# Mutating a helical minibinder against a nematode PDZ domain

The target is a PDZ domain-containing protein from Rhabditida, and the sequence here may be just one domain of it. The binder is a helical protein of 90 residues.

Target sequence: MGDKNGGAPTMDIEIPMEEGEPLGATPNDKLIITKVQGGTIAEGKLRIGDQIIKVNGQSISDQTSFFKALRYAPPLARLTIIRWVLT

Starting binder: SSIDEEWAKLEELLERLMKVAKELMKRDPKKKDFFKYLLDTLEEHRFIISAIKKDVGDDEEEAREDIEYWRRVLRRTEKRIERAEREEEQ

Predicted starting complex, target first:
């Protein structure tokens, strides 16, 4: 019963990724995905509204730290995100 | 070259590649989806490079490392475009 924390559900999304390959999803300054491009490695895995909180176990606090963490993520970017179940 | 000039050269290369990919996307229906993917890739790179440039400010050592990384990334895309151009002209 003490498990009613106010946090939204989190999940891990694994995206195989090559060096220099774009993610295809654009986070805003709160790390919420606002665009997912077709034909990219993010399509079908990330959704508009997902909020990025970790990359490969590393907590992410802003866009630049996210982009730099992705630089070193290949061959696999494991993103920990907040996603609402109904979306 | 000054660090400002190096940023400008990187951004110029990026814009040239985007222009070429856009033109090829329109002229080569067999490879339209491929060039669209490259154009979308370059647009994402532009967004990231702009954000990193703003964040690094006047830290010249960090900027030089970032410029070298992104130059390498853009050169790989350039080679992919050039290869696809040669195949289209055959």
């Amino acid at each position: 019963m003490g498990d009613k924390n106010g946090g939204a559900p989190t999940m891990d999304i694994e995206i195989p990724m090559e060096e220099g390959e774009p993610l295809g999803a654009t986070p805003n300054d709160k790390l919420i995905i606002t665009k997912v491009q077709g034909g990219t490695i993010a399509e079908g895995k990330l959704r508009i509204g997902d909020q990025i909180i970790k990359v490969n176990g590393q907590s992410i606090s802003d866009q630049t730290s996210f982009f730099k963490a992705l630089r070193y993520a290949p061959p696999l970017a494991r993103l920990t995100i907040i996603r609402w179940v109904l979306t | 070259s000054s660090i400002d000039e190096e940023w400008a050269k990187l951004e110029e290369l990026l814009e040239r590649l985007m222009k070429v990919a856009k033109e090829l996307m329109k002229r080569d229906p067999k490879k339209k989806d491929f060039f669209k993917y490259l154009l979308d890739t370059l647009e994402e790179h532009r967004f990231i490079i702009s954000a990193i440039k703003k964040d690094v400010g006047d830290d010249e050592e960090e900027a030089r490392e970032d410029i070298e990384y992104w130059r390498r990334v853009l050169r790989r895309t350039e080679k992919r475009i050039e290869r696809a151009e040669r195949e289209e002209e055959q």

The site includes a target loop from E19 to G24, the strand from A25 to P27, a second loop from Q37 to T40, and a helix bearing Q63, T64, F67, K68 and R71. The binder meets it with its second and third helices.

None of these binders has been made or assayed, so all structures and binding effects are predictions. Each variant is built on the best design so far, called the reference, and compared with it. Mutations always refer to the binder.

## E44R/E62L

E44R/E62L ranks far lower than the starting design. In that design, binder E44 rests on target P22 and hydrogen-bonds to the backbone of L23 and G24, while binder E62, in the third helix, forms a salt bridge with target K68. Neither replacement offers a carboxylate, which may be the problem, but the variant cannot be docked reliably enough to tell.

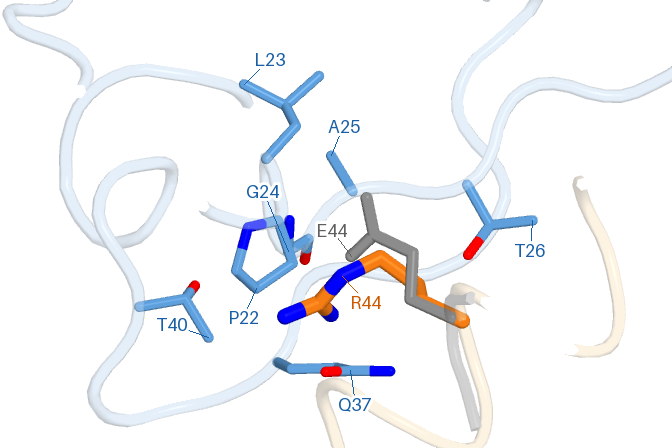
E44R overlaid on the earlier pose near target P22, L23 and G24, with the old side chain gray, the new one orange and target residues blue. Here and below, any dashes link polar atoms that lie close in one sampled model; only those that persist from model to model count as bonds in the text.

## E44K/A51G/I52K

E44K/A51G/I52K scores far below the reference. Lysine cannot accept the backbone hydrogen bonds that E44 does, and glycine removes the methyl group that binder A51 sets against target F67. Binder I52 had only grazed target T64 and R71. The new binding mode is uncertain, so these are only possible causes.

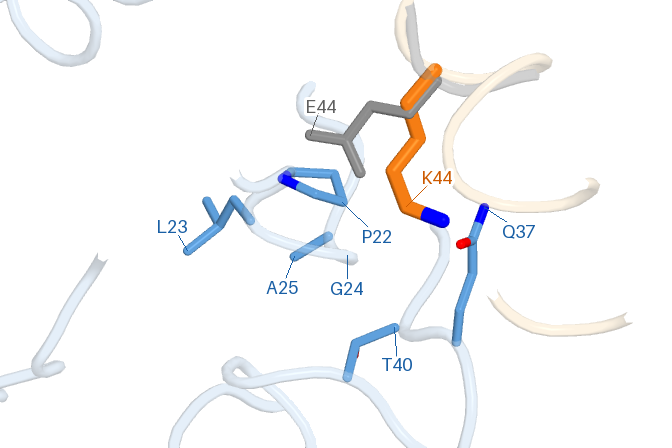
E44K overlaid on the earlier pose, beside target P22, L23 and G24.

## E44Q/F47Y/I52F

For E44Q/F47Y/I52F, the predicted effect is strongly negative. Glutamine keeps the shape of E44 without its charge, tyrosine adds a hydroxyl where binder F47 meets target T26 and F67, and position 52 grows bulkier. Again no trustworthy complex emerges, and the starting design remains the reference.

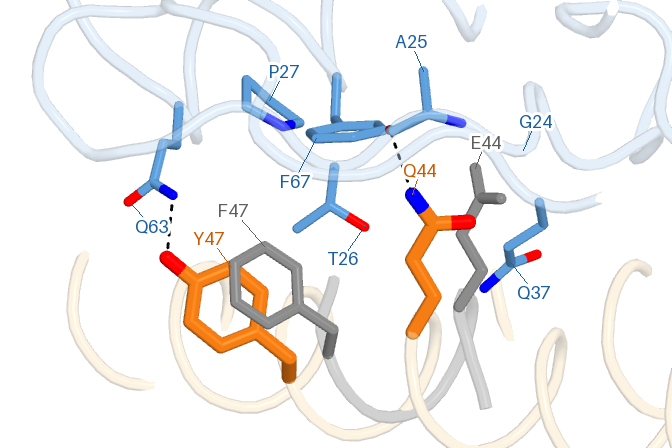
E44Q and F47Y with target G24, A25, T26 and F67.

## D40E/E44Y

D40E/E44Y ranks higher and becomes the reference. Binder Y44 lies against target P22 and G24 and hydrogen-bonds to the backbone of G24 and A25, so a charge is not required here. The longer E40 settles against target Q37, which D40 hardly reached, and binder Y37 and T41 gain hydrogen bonds to that glutamine. These gains presumably outweigh the lost contacts of binder A51 with target F67 and binder V73 with target G20, though either mutation could be responsible.

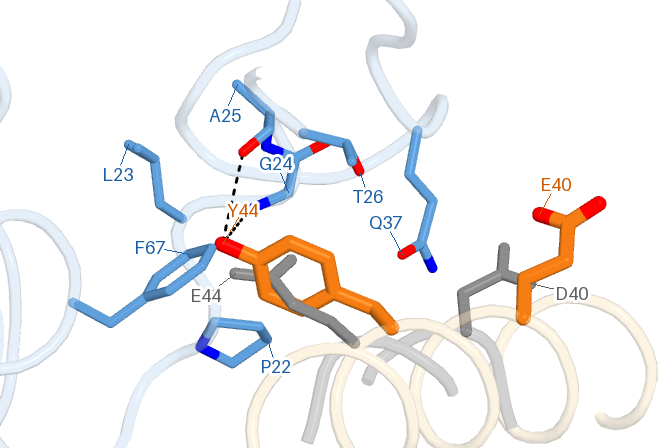
E44Y and D40E with target P22, G24, A25 and Q37.

## Y37F/D55E/Y69V

Y37F/D55E/Y69V scores far below the new reference. There, binder Y37 covers target G39 and T40, D55 touches target T64, and Y69 lies along target R71. The mutations remove a hydroxyl, lengthen an acid and trade a ring for a short branched side chain. Without a dependable model of the complex, their effects cannot be separated.

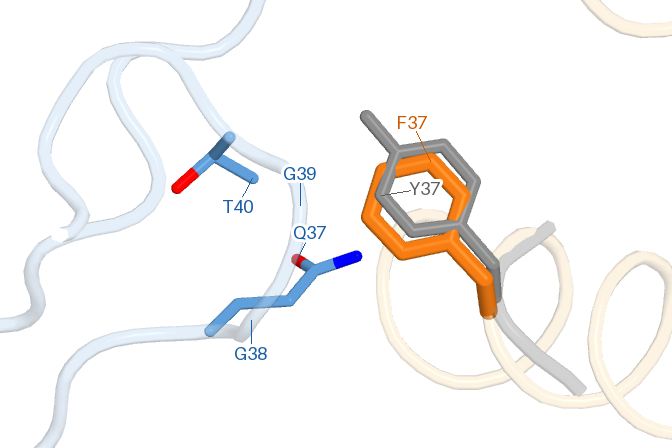
Y37F overlaid on the earlier pose, next to target Q37, G39 and T40.

## E12R/D55G/E60D

E12R/D55G/E60D ranks about level with the reference and is not carried forward. Binder positions 12 and 60 make no lasting contact with the target. Glycine at 55 gives up most of the contact with target T64, but the backbone of binder A51 now hydrogen-bonds to that threonine, and I52 reaches target F67. Binder Y37, meanwhile, loosens its hold on its loop, so gains and losses may cancel.

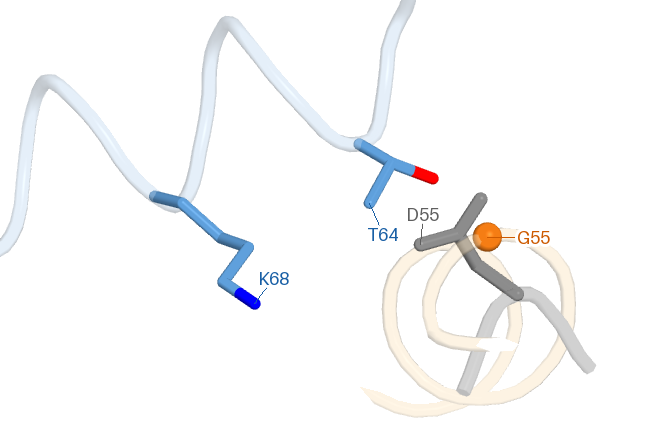
D55G with target T64 and K68.

## Y37S/I48W

The predicted effect of Y37S/I48W is large and negative. Binder W48 reaches target P27 and Q63 as well as the F67 that isoleucine touched, and I52 gains contacts along the target helix. But S37 merely brushes target G38, and binder T41 and Y44 lose their hydrogen bonds. Either the missing ring releases the loop or the bulky indole shifts the binder's helix, or both.

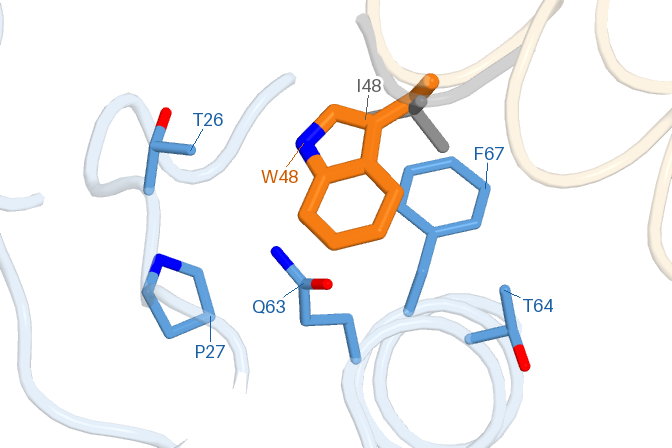
I48W among target P27, Q63 and F67.

## T41V/A51P/D55P

T41V/A51P/D55P also ranks far lower. Binder V41 keeps its contact with target P22 but has no hydroxyl for target Q37, and binder Y37 and E40 lose that glutamine too. P51 makes a backbone hydrogen bond to target T64, while P55 leaves it. Prolines lack the amide hydrogen a helix needs, so strain in the second helix may add to the loss.

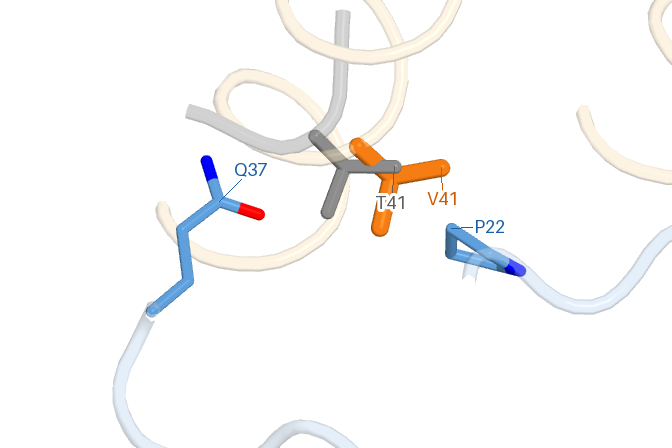
T41V with target P22 and Q37.

## H45W/I48A/D66E

H45W/I48A/D66E scores above the reference and replaces it. Binder H45 had scarcely met target P22, whereas W45 covers both P22 and E21. The small A48 still touches target F67, and E66 keeps the salt bridges that D66 made with target K68 and R71. Binder A51 gains a backbone hydrogen bond to target T64.

The improvement comes even though Y44 loses its hydrogen bonds and binder D55 now lies near another acid, target D62. Better burial of the proline is a plausible reason, but no mutation is isolated.

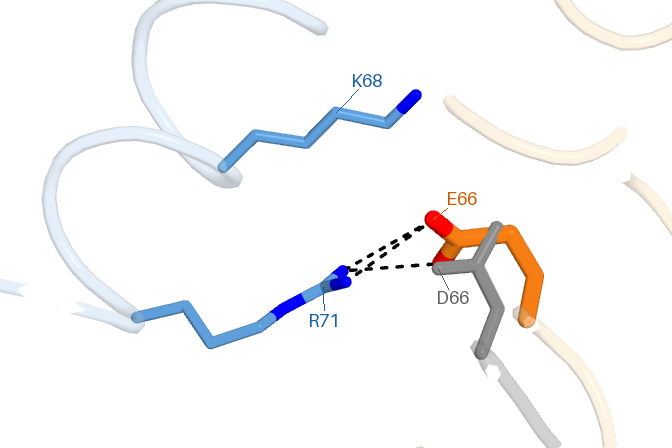
D66E with target K68 and R71.

## W70Y/V73A

W70Y/V73A ranks lower. Both binder positions are peripheral: the faint contact at 70 moves from target R71 to F67, and A73 just reaches target G20. Binder E66 loses its salt bridge to target K68, perhaps because the smaller side chains let the third helix resettle. The direct contacts explain little.

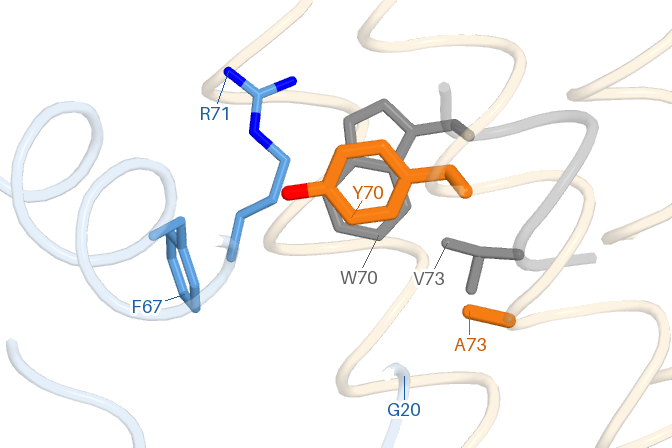
W70Y and V73A with target G20, F67 and R71.

## Y37Q/G57R/E61A

With Y37Q/G57R/E61A, the predicted effect is strongly negative. Binder Q37 holds target G39 but not T40, and binder T41 loses its hydrogen bond to target Q37, although E40 gains a backbone one. Positions 57 and 61 stay clear of the target. That points toward the lost tyrosine, though replacing a loop glycine could also disturb the binder's fold.

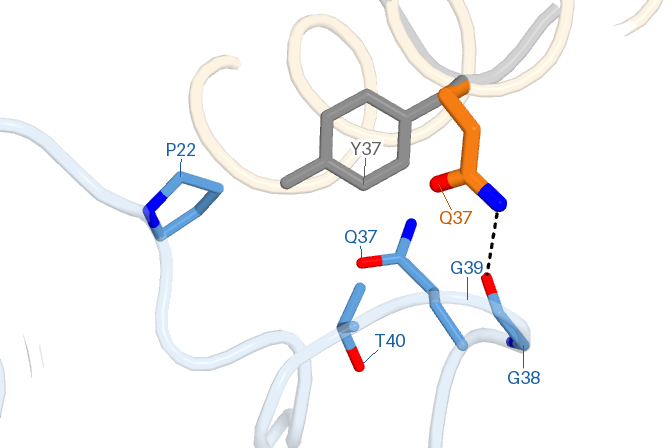
Y37Q beside target Q37, G39 and T40.

## Y37K/E66L/W70Y

Y37K/E66L/W70Y scores far below the reference. Binder K37 only skims target G39, and E40 and T41 both let go of target Q37. Binder L66 touches target K68 but cannot form salt bridges with it or R71, and Y70 remains marginal. The interface thus seems weakened in two separate places.

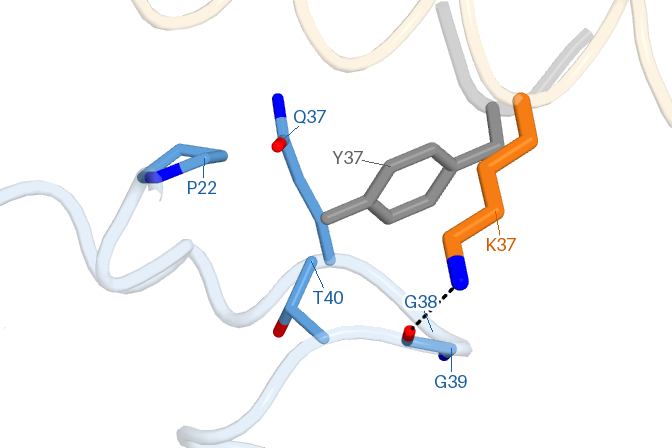
Y37K beside target Q37, G39 and T40.

## W45F/A51V/D55G

W45F/A51V/D55G ranks higher and is the next reference. Binder V51 fits against target Q63, T64 and F67, where alanine offered a backbone hydrogen bond, and I52 joins it on F67. F45 keeps target P22 while giving up E21. G55 removes the acid near target D62.

Fuller nonpolar packing and less repulsion could both help, although D55G was earlier part of a neutral variant. There are costs too: binder E66 loses target K68, and binder R72 approaches the similarly charged target R71.

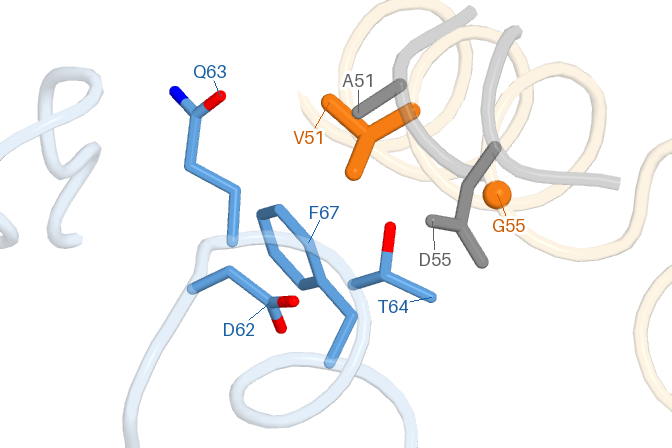
A51V and D55G with target D62, Q63, T64 and F67.

## E12R/Y37Q/F45W

E12R/Y37Q/F45W scores below this reference. Binder W45 regains target E21, Y44 adds contacts with target A25 and Q37, and R12 stays away from the interface. Binder Q37, however, only brushes the loop from target G38 to T40, and E40 and T41 lose target Q37. Since R12 and W45 have each appeared in a neutral or improved variant, the missing tyrosine is the likeliest cause.

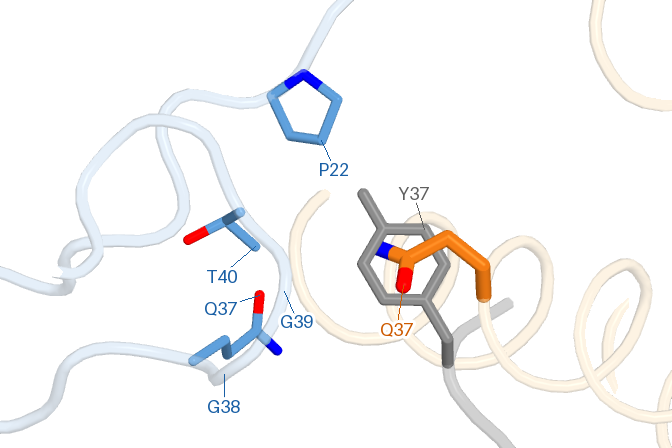
Y37Q against the target loop from Q37 to T40.

## F45Y/V56T/V73A

The predicted effect of F45Y/V56T/V73A is negative. Binder Y45 still meets target P22, though T41 no longer does. Positions 56 and 73 keep their faint contacts with target K68 and G20, respectively. These small changes do not clearly account for the drop.

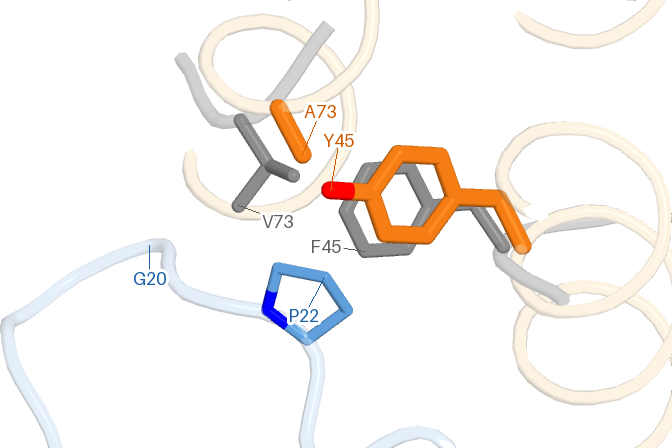
F45Y and V73A with target P22 and G20.

## Y37T/E40S

Y37T/E40S ranks far lower. Binder T37 has no lasting contact with the target, S40 swaps packing against target Q37 for a backbone hydrogen bond, and T41 loses its bond to the same residue. The short side chains appear to leave this loop uncovered, and a regained hydrogen bond from binder Y44 to target A25 does not compensate.

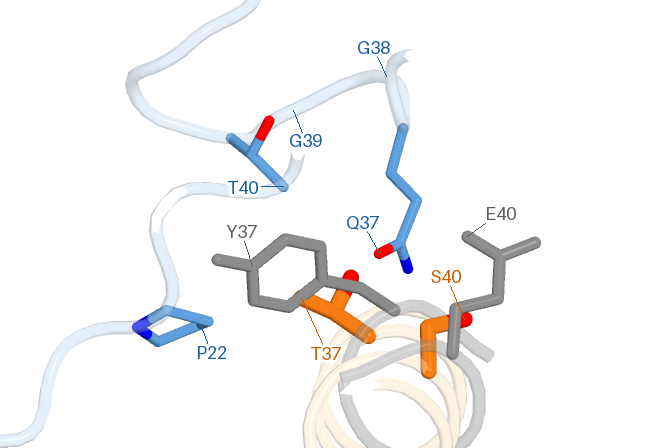
Y37T and E40S with target Q37, G39 and T40.

## The resulting design

The best design is the W45F/A51V/D55G variant, which differs from the start by D40E/E44Y/H45F/I48A/A51V/D55G/D66E. It ranks far higher than the starting binder, and its interface is predicted with confidence.

Final binder: SSIDEEWAKLEELLERLMKVAKELMKRDPKKKDFFKYLLETLEYFRFAISVIKKGVGDDEEEAREEIEYWRRVLRRTEKRIERAEREEEQ

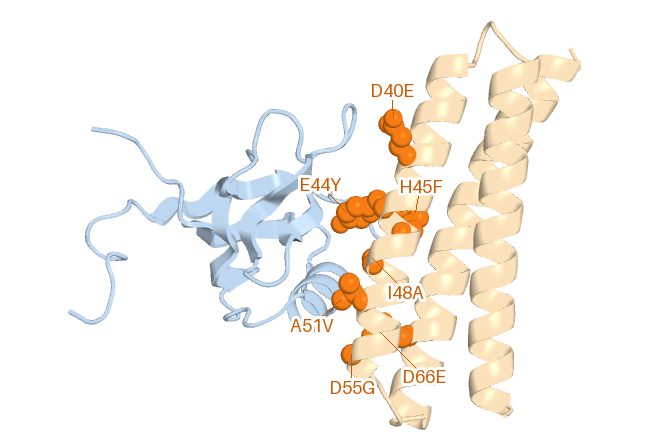
The whole final complex, with the target pale blue, the binder pale orange and side chains that differ from the start as orange spheres.

## What this target wants

The predictions favor a second helix that covers both target loops. Binder Y37 lies over target G39 and T40, and every variant replacing it ranks lower, even with phenylalanine, though always alongside other mutations. Beside it, a long E40 and the hydroxyl of T41 hold target Q37. Target P22 is best served by aromatic rings, with Y44 and F45 in the best design. Variants with arginine, lysine or glutamine at 44 score far below the original glutamate.

Around target F67, the predictions favor nonpolar side chains of matched size: binder F47, a small A48, V51 and I52. Position 55 can do without its acid. On the third helix, binder E62 and E66 pair with target K68 and R71, Y69 lies along R71, and R76 hydrogen-bonds to the backbone of target E19.

The changes to avoid, on this computed evidence, are prolines within the second helix, leucine in place of the acids at 62 and 66, and above all added bulk or contacts elsewhere that come at the expense of the target loop from Q37 to T40.